Student: The target is a hemerythrin-like domain-containing protein from Geovibrionaceae: MHFPLKSNRYNVIIYITYFCGGTMAVFSEEFSNGIPFMDNSAKRFITELNKLSDAMKNGEGRQYVIFALDFLKDFCETQLAFENKVMLQYYFYDNPNHIKMHEEFRESVIDIIKRYDEFGADHGMPLNVQRMMSSWLARHIGKQDKVLGDYIRVKLTKKEKA

The starting binder is a nanobody: EVQLLESGGGLVQPGGSLRLSCAASGFIFSLSGMSWVRQAPGKGPEWVSGIRALLGKPKYARSVEGRFTISRDNSKNTLYLQMNSLRAEDTAVYYCAKVRPARRVGSLENIDHRGQGTLVTVSS

The predicted pose of the binder on its target:
């Protein structure tokens, strides 16, 4: 594990290349932090991103985007809310910044949902949602959640020995 | 095909309560906007209440706000309207409707499908 930082950089590049080249995103050890509720969430997020990408490749993006929005609404209300609670429980030192990122993402999801509820899916909405999900995967799940996961793992190890 | 079946109408005295139900089939209920529309005898249709597809935030006509509560149970594909403090002017046939996305809340032009309706009579 002598080059973990280079793995993080390569993960970001690989996922961007996959996405732009039509290749599906894949869960890898670089997104994993060994905390089941976080790893399982990343796997679900990647699965839903790939479903949207597949629908777009088949010309069905506008028909499919409501399912991606429904997933994102649930993701914000369940997964991100639970992560906020866990950060407070373990006194995560950077929880104000991490919580702020969650709120900004939730607001972005809500804004797109309001547009869908008012206008339905326009031509650009599938791509906008895909880009929003890809950015969250690369910049938040692949980076910020790894910092949180490392912190939690240390706290869990100390609790088990106590 | 879309099917909407309203029930729960009847005769009730002023100040009373009724709960309307709408059984839905033939579409993905959980991802659809829904509304209640009513038509009083001799009058045109009037939007009563609605719930958008994704946010699920209820909206009400001013004439019923505070007295009526719209709700949905996605596990049963059922839309509800709880009507309290009923008044004579609430007498109408009440229709369950599936709606399209719309900028304006309360537009009748956004109705995709509606049921056959259920009669509510409020009388002494």
């Amino acid at each position: 594990m002598h080059f973990p930082l280079k793995s993080n950089r390569y993960n970001v590049i690989i996922y961007i290349t996959y996405f732009c080249g039509g290749t599906m995103a894949v869960f890898s050890e670089e997104f994993s932090n060994g905390i089941p509720f976080m790893d399982n969430s990343a796997k679900r997020f990647i699965t839903e991103l790939n479903k949207l990408s597949d629908a777009m490749k088949n010309g069905e993006g506008r028909q499919y985007v409501i399912f991606a929005l429904d997933f994102l609404k649930d993701f914000c209300e369940t997964q991100l809310a639970f992560e906020n609670k866990v950060m407070l429980q373990y006194y995560f030192y950077d929880n104000p910044n991490h919580i702020k990122m969650h709120e900004e993402f939730r607001e972005s999801v809500i804004d797109i949902i309001k547009r869908y509820d008012e206008f339905g899916a326009d031509h650009g909405m599938p791509l906008n949602v895909q880009r929003m999900m890809s950015s969250w995967l690369a910049r938040h799940i692949g980076k910020q959640d790894k910092v949180l996961g490392d912190y939690i793992r240390v706290k869990l190890t100390k609790k088990e020995k106590a | 095909e879309v099917q909407l079946l309203e029930s729960g109408g009847g005769l009730v005295q002023p100040g009373g309560s009724l709960r309307l139900s709408c059984a839905a089939s033939g579409f993905i209920f959980s991802l659809s906007g829904m509304s209640w529309v009513r038509q009083a005898p001799g009058k045109g249709p009037e939007w009563v209440s609605g719930i958008r597809a994704l946010l699920g935030k209820p909206k009400y006509a001013r004439s019923v706000e505070g007295r009526f509560t719209i709700s949905r149970d996605n596990s049963k594909n059922t839309l509800y309207l709880q009507m309290n403090s009923l008044r004579a002017e609430d007498t109408a046939v009440y229709y369950c409707a599936k709606v399209r996305p719309a900028r304006r809340v309360g537009s009748l032009e956004n109705i995709d499908h509606r049921g056959q309706g259920t009669l509510v009579t409020v009388s002494s």

Where do they meet?

Tutor: On a mostly helical target surface, where hydrophobic I66, F67, L69, I113 and Y116 lie beside acidic D70, D117 and E118. The binder brings I28 and L31 from CDR1, R52, L54 and L55 from CDR2, and P101, A102 and R103 from CDR3, numbered sequentially along the chain. All structures and outcomes here are computed, not measured, so real binding may differ.

Student: What does P101H do?

Tutor: This mutant is predicted to bind more weakly. The binder's proline rests against target D117 and G120, while histidine yields no reliable pose, so its contacts are unknown.

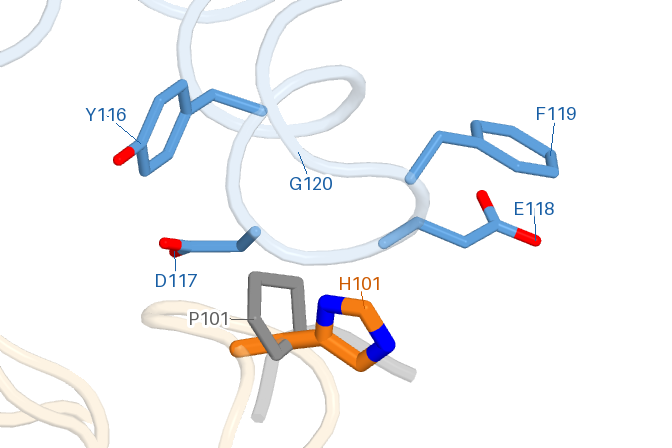
P101H overlaid on the earlier pose near target D117 and G120, with the old side chain gray, the new one orange and target residues blue. Only one of the repeated predictions is pictured each time, with dashes for its possible hydrogen bonds; only those that persist from model to model count as bonds in the text.

Student: And P101G?

Tutor: Predicted affinity falls, again without a dependable pose. Since both a larger and a smaller residue lose, proline's rigidity may help shape CDR3.

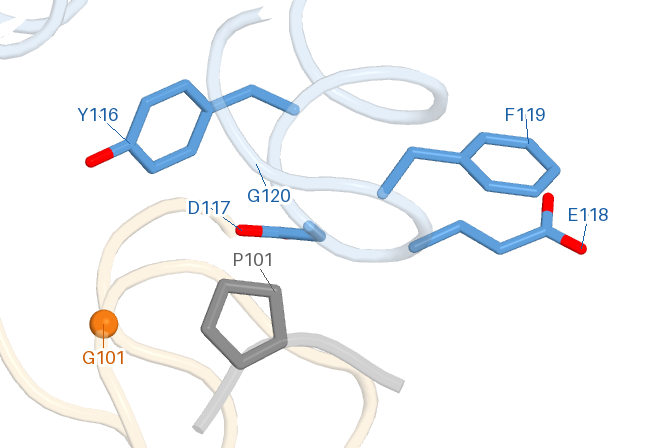
P101G overlaid on the earlier pose beside target residues Y116 to G120.

Student: What about R52K/L54R?

Tutor: The calculation disfavors it and cannot place the binder with confidence. In the baseline, our best design so far, R52 hydrogen-bonds to the backbone of target D117, and L54 nestles among target I66, L69, D70, I113 and Y116. A charge may suit that largely hydrophobic patch poorly, but the replacements aren't separated.

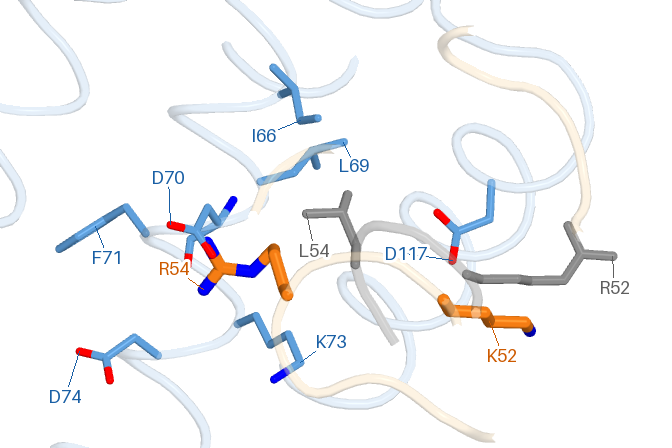
R52K/L54R overlaid on the earlier pose near target I66, L69, D70 and D117.

Student: How does R52Q/P101K fare?

Tutor: It is computed to be unfavorable, so the start remains the baseline. Both original residues touch target D117, and with the mutant's pose uncertain, neither replacement can be singled out.

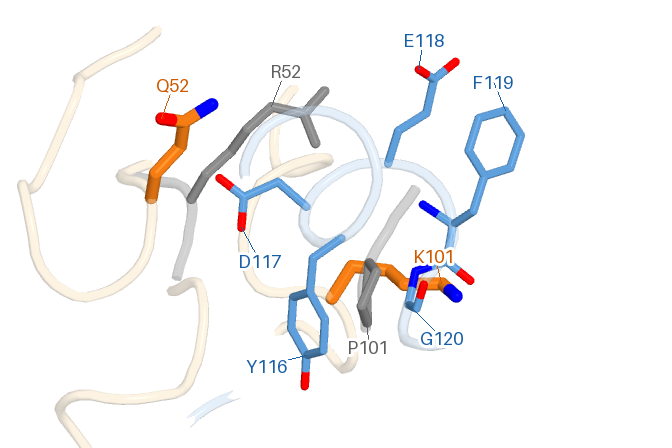
R52Q/P101K overlaid on the earlier pose beside target residues Y116 to G120.

Student: What happens with R103E?

Tutor: Predicted affinity rises sharply, and this mutant becomes the baseline. R103 lies against target E118 and F119, with a backbone hydrogen bond to E118. With glutamate the pose shifts, and E103 forms a salt bridge with target R62. Binder A102 also gains contact with R62, and binder R52 pairs with target E118, while binder P101 leaves target G120. Removing a positive charge plausibly lets CDR3 settle beside the target's arginine.

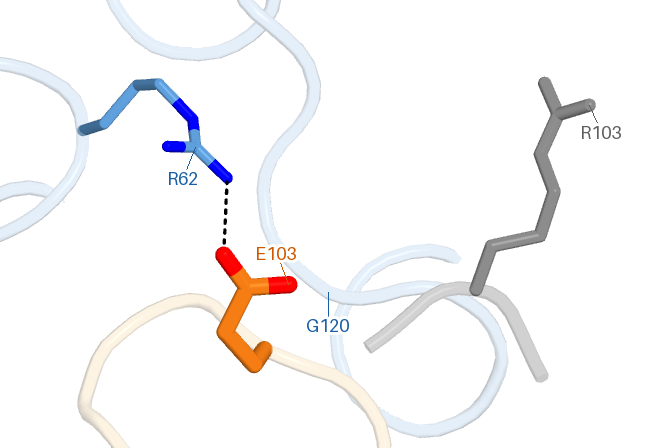
R103E with target R62 and G120, the old binder overlaid on the new pose.

Student: What about L54M/A102F?

Tutor: It is predicted to bind far more weakly, and no trustworthy pose emerges. In the baseline, L54 fills the hydrophobic patch, while A102 sits against target R62 and makes backbone hydrogen bonds to target R62, Y116 and A121. Phenylalanine may crowd that close approach, though methionine could contribute too.

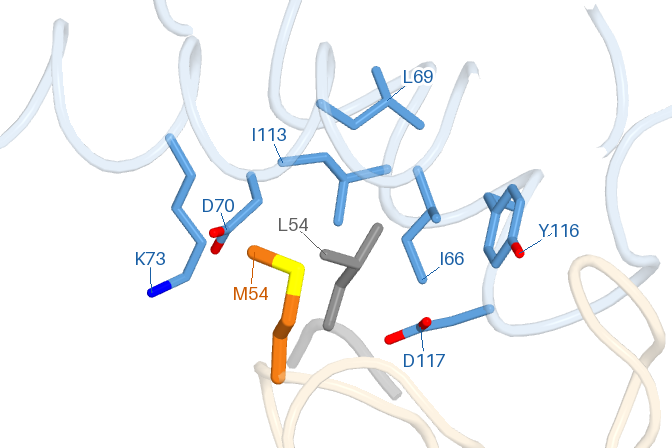
L54M overlaid on the earlier pose among target I66, L69, I113 and Y116.

Student: And R104K?

Tutor: Predicted affinity is about the same, so the baseline keeps R104. Either side chain leans on target F119, suggesting that the contact doesn't need arginine's particular tip.

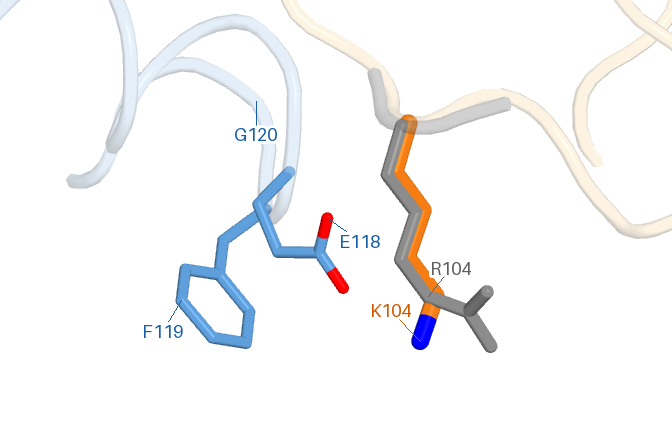
R104K beside target E118, F119 and G120.

Student: What does L54Y do?

Tutor: It is disfavored by the calculation. Tyrosine touches target I66, F67 and D70, giving up leucine's contacts with L69, I113 and Y116 and its backbone hydrogen bond to D117. The pose shifts: binder R52 trades its bond to the target's D117 backbone for a salt bridge with D70, and binder I28 loses target F67. The ring seems too bulky for leucine's place between the helices.

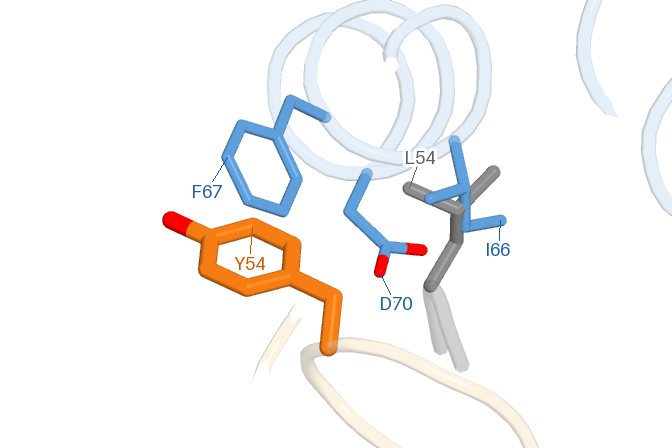
L54Y with target I66, F67 and D70, the old binder overlaid on the new pose.

Student: How about R52H/E103S?

Tutor: It is computed to be roughly neutral, and the baseline stays. Histidine keeps arginine's contacts with target D117 but not the salt bridge to E118. Serine only grazes target G120 and loses the bridge to R62. Binder L54 and L55 also lose their backbone bonds to target D117. The contacts don't explain the tie, but it hints that neither bridge is essential, and that much of the R103E gain may come from removing arginine.

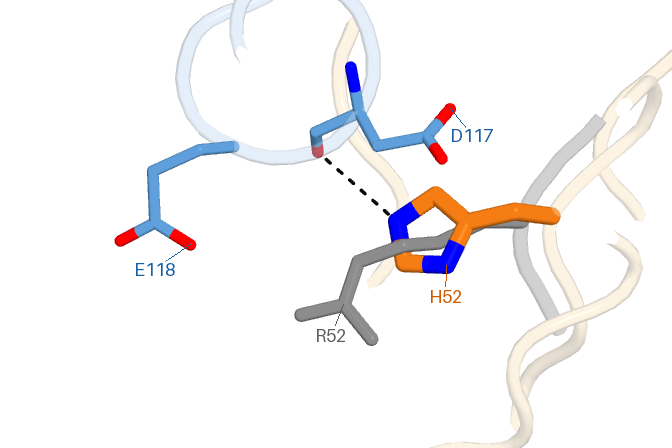
R52H beside target D117 and E118.

Student: What comes of A102N?

Tutor: Predicted affinity falls steeply, with no reliable pose. Alanine's backbone bonds to target R62, Y116 and A121 hold it close to the surface, probably leaving little room for a larger side chain.

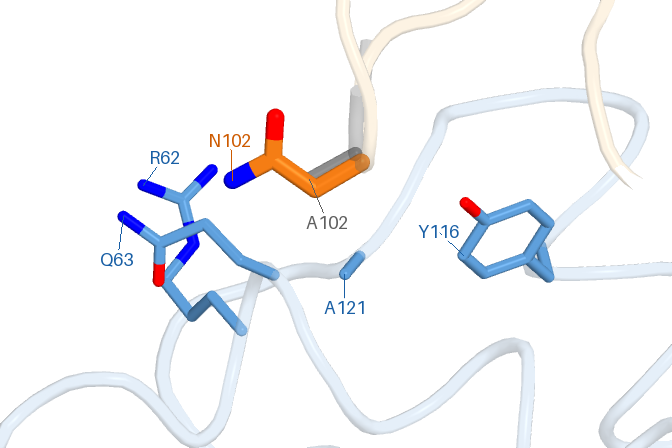
A102N with target R62, Q63, Y116 and A121.

Student: And A53E?

Tutor: The calculation strongly disfavors it and leaves the binder's placement uncertain. A53 just brushes target I66 and D117. Glutamate would put a negative charge between a hydrophobic residue and another acid, a likely mismatch.

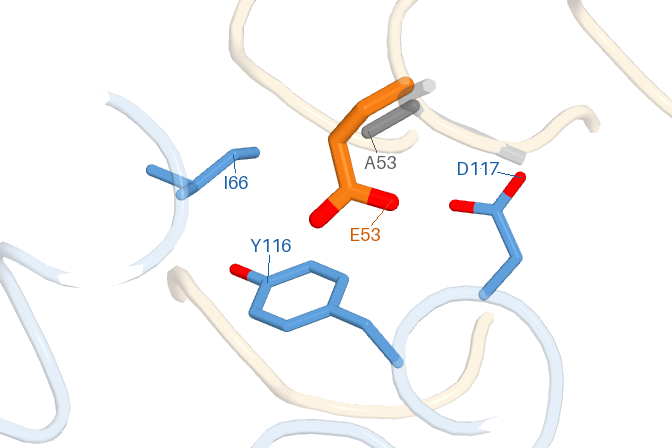
A53E overlaid on the earlier pose near target I66, Y116 and D117.

Student: What about A53P/G56Y?

Tutor: This mutant is predicted to bind more tightly, and both replacements join R103E in the baseline. Where alanine makes only light contact, proline packs against target I66 and Y116. Y56, like the glycine, scarcely reaches target D117, and binder L54 gains a backbone hydrogen bond to target K73. Proline's compact, nonpolar ring looks suited to this patch, but neither replacement appears alone, so the credit belongs to the pair.

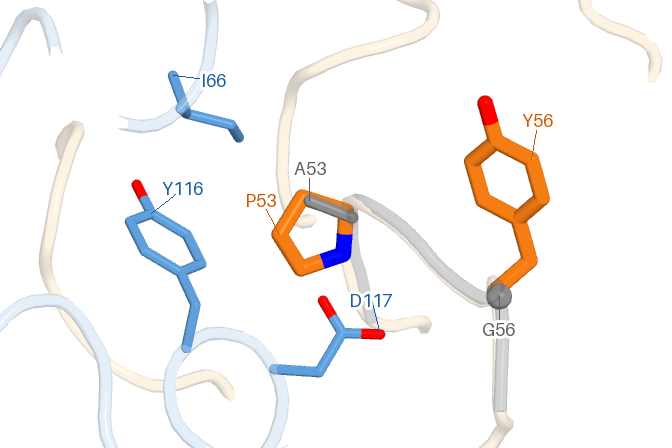
A53P/G56Y with target I66, Y116 and D117.

Student: How does L31F/E103D fare?

Tutor: It is computed to be highly unfavorable, with no convincing pose. In the baseline, L31 lies on target F67 and D70, and E103 pairs with target R62. Phenylalanine may be too large, or the shorter aspartate may position its charge badly; this mutant can't distinguish them.

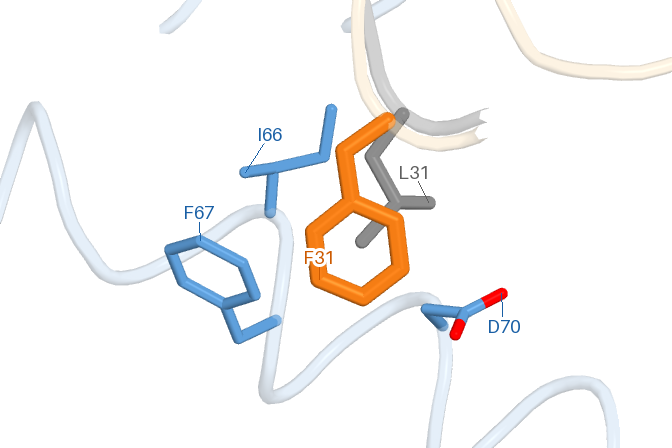
L31F overlaid on the earlier pose near target I66, F67 and D70.

Student: What does A102P do?

Tutor: It is predicted to bind much more weakly, and its pose is unresolved. Proline lacks alanine's backbone NH and restricts the chain, which could disrupt the hydrogen bonds to target R62, Y116 and A121. Like asparagine and phenylalanine, it also adds bulk at an apparently tight spot.

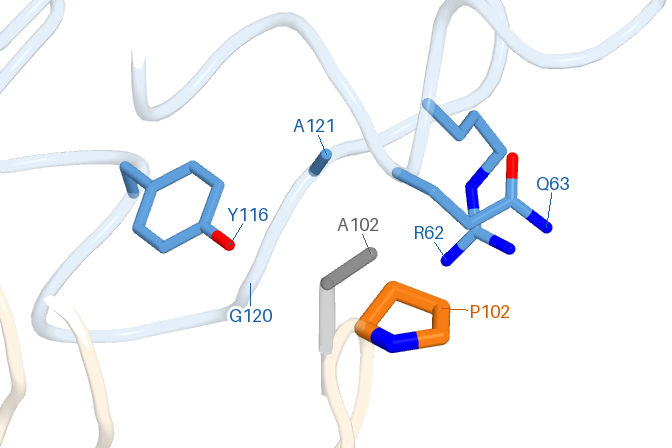
A102P overlaid on the earlier pose near target R62, Y116 and A121.

Student: And R52S?

Tutor: Predicted affinity rises, and serine enters the baseline. Arginine's salt bridge to target E118 goes, but serine still touches target D117 and hydrogen-bonds to it, in place of arginine's bond to that residue's backbone. Binder L31 also regains contact with target I66. A short polar side chain may let the neighboring loops sit more snugly.

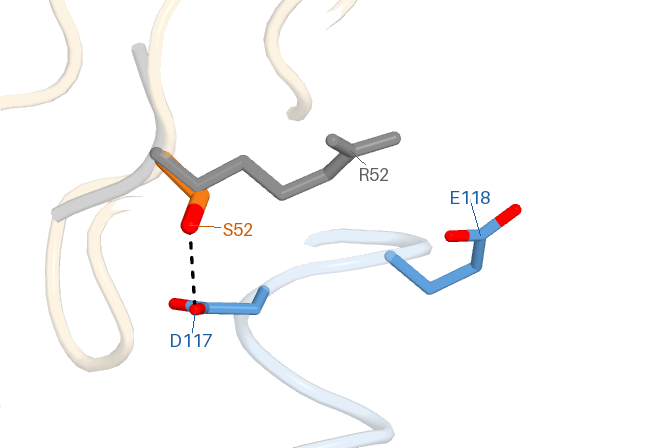
R52S beside target D117 and E118.

Student: Which design ranks highest overall?

Tutor: The one carrying R52S/A53P/G56Y/R103E, which has a confidently modelled interface and is predicted to bind far more tightly than the start: EVQLLESGGGLVQPGGSLRLSCAASGFIFSLSGMSWVRQAPGKGPEWVSGISPLLYKPKYARSVEGRFTISRDNSKNTLYLQMNSLRAEDTAVYYCAKVRPAERVGSLENIDHRGQGTLVTVSS

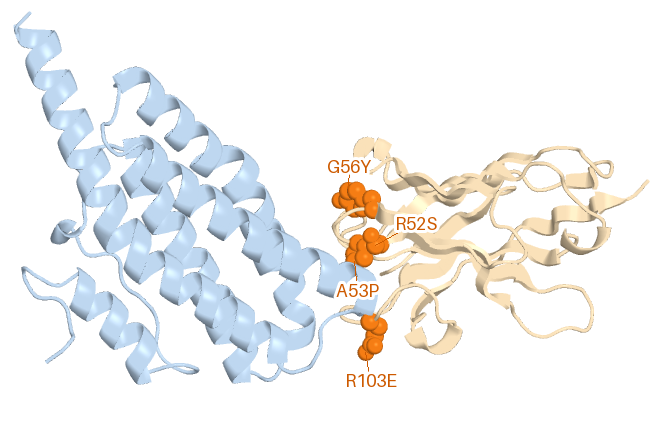
The whole final complex, with the target pale blue, the binder pale orange and the side chains that differ from the start as orange spheres.

Student: So what does this target want from a binder?

Tutor: The predictions favor moderately sized nonpolar side chains on its helices. Binder I28 and L31 cover target F67, while binder P53, L54 and L55 cover the patch around target I66, L69, I113 and Y116. Target D117 takes hydrogen bonds from the CDR2 backbone and from binder position 52, where small, polar serine is preferred to arginine.

In CDR3, they favor alanine at 102, with its backbone close against the target, and glutamate at 103 facing target R62, although serine is tolerated there alongside R52H. Proline is preferred at 101, at least in the starting design, and either arginine or lysine serves at 104 against target F119.

On the binder, they argue against glutamate at 53, tyrosine at 54, arginine at 103, and added bulk at 102.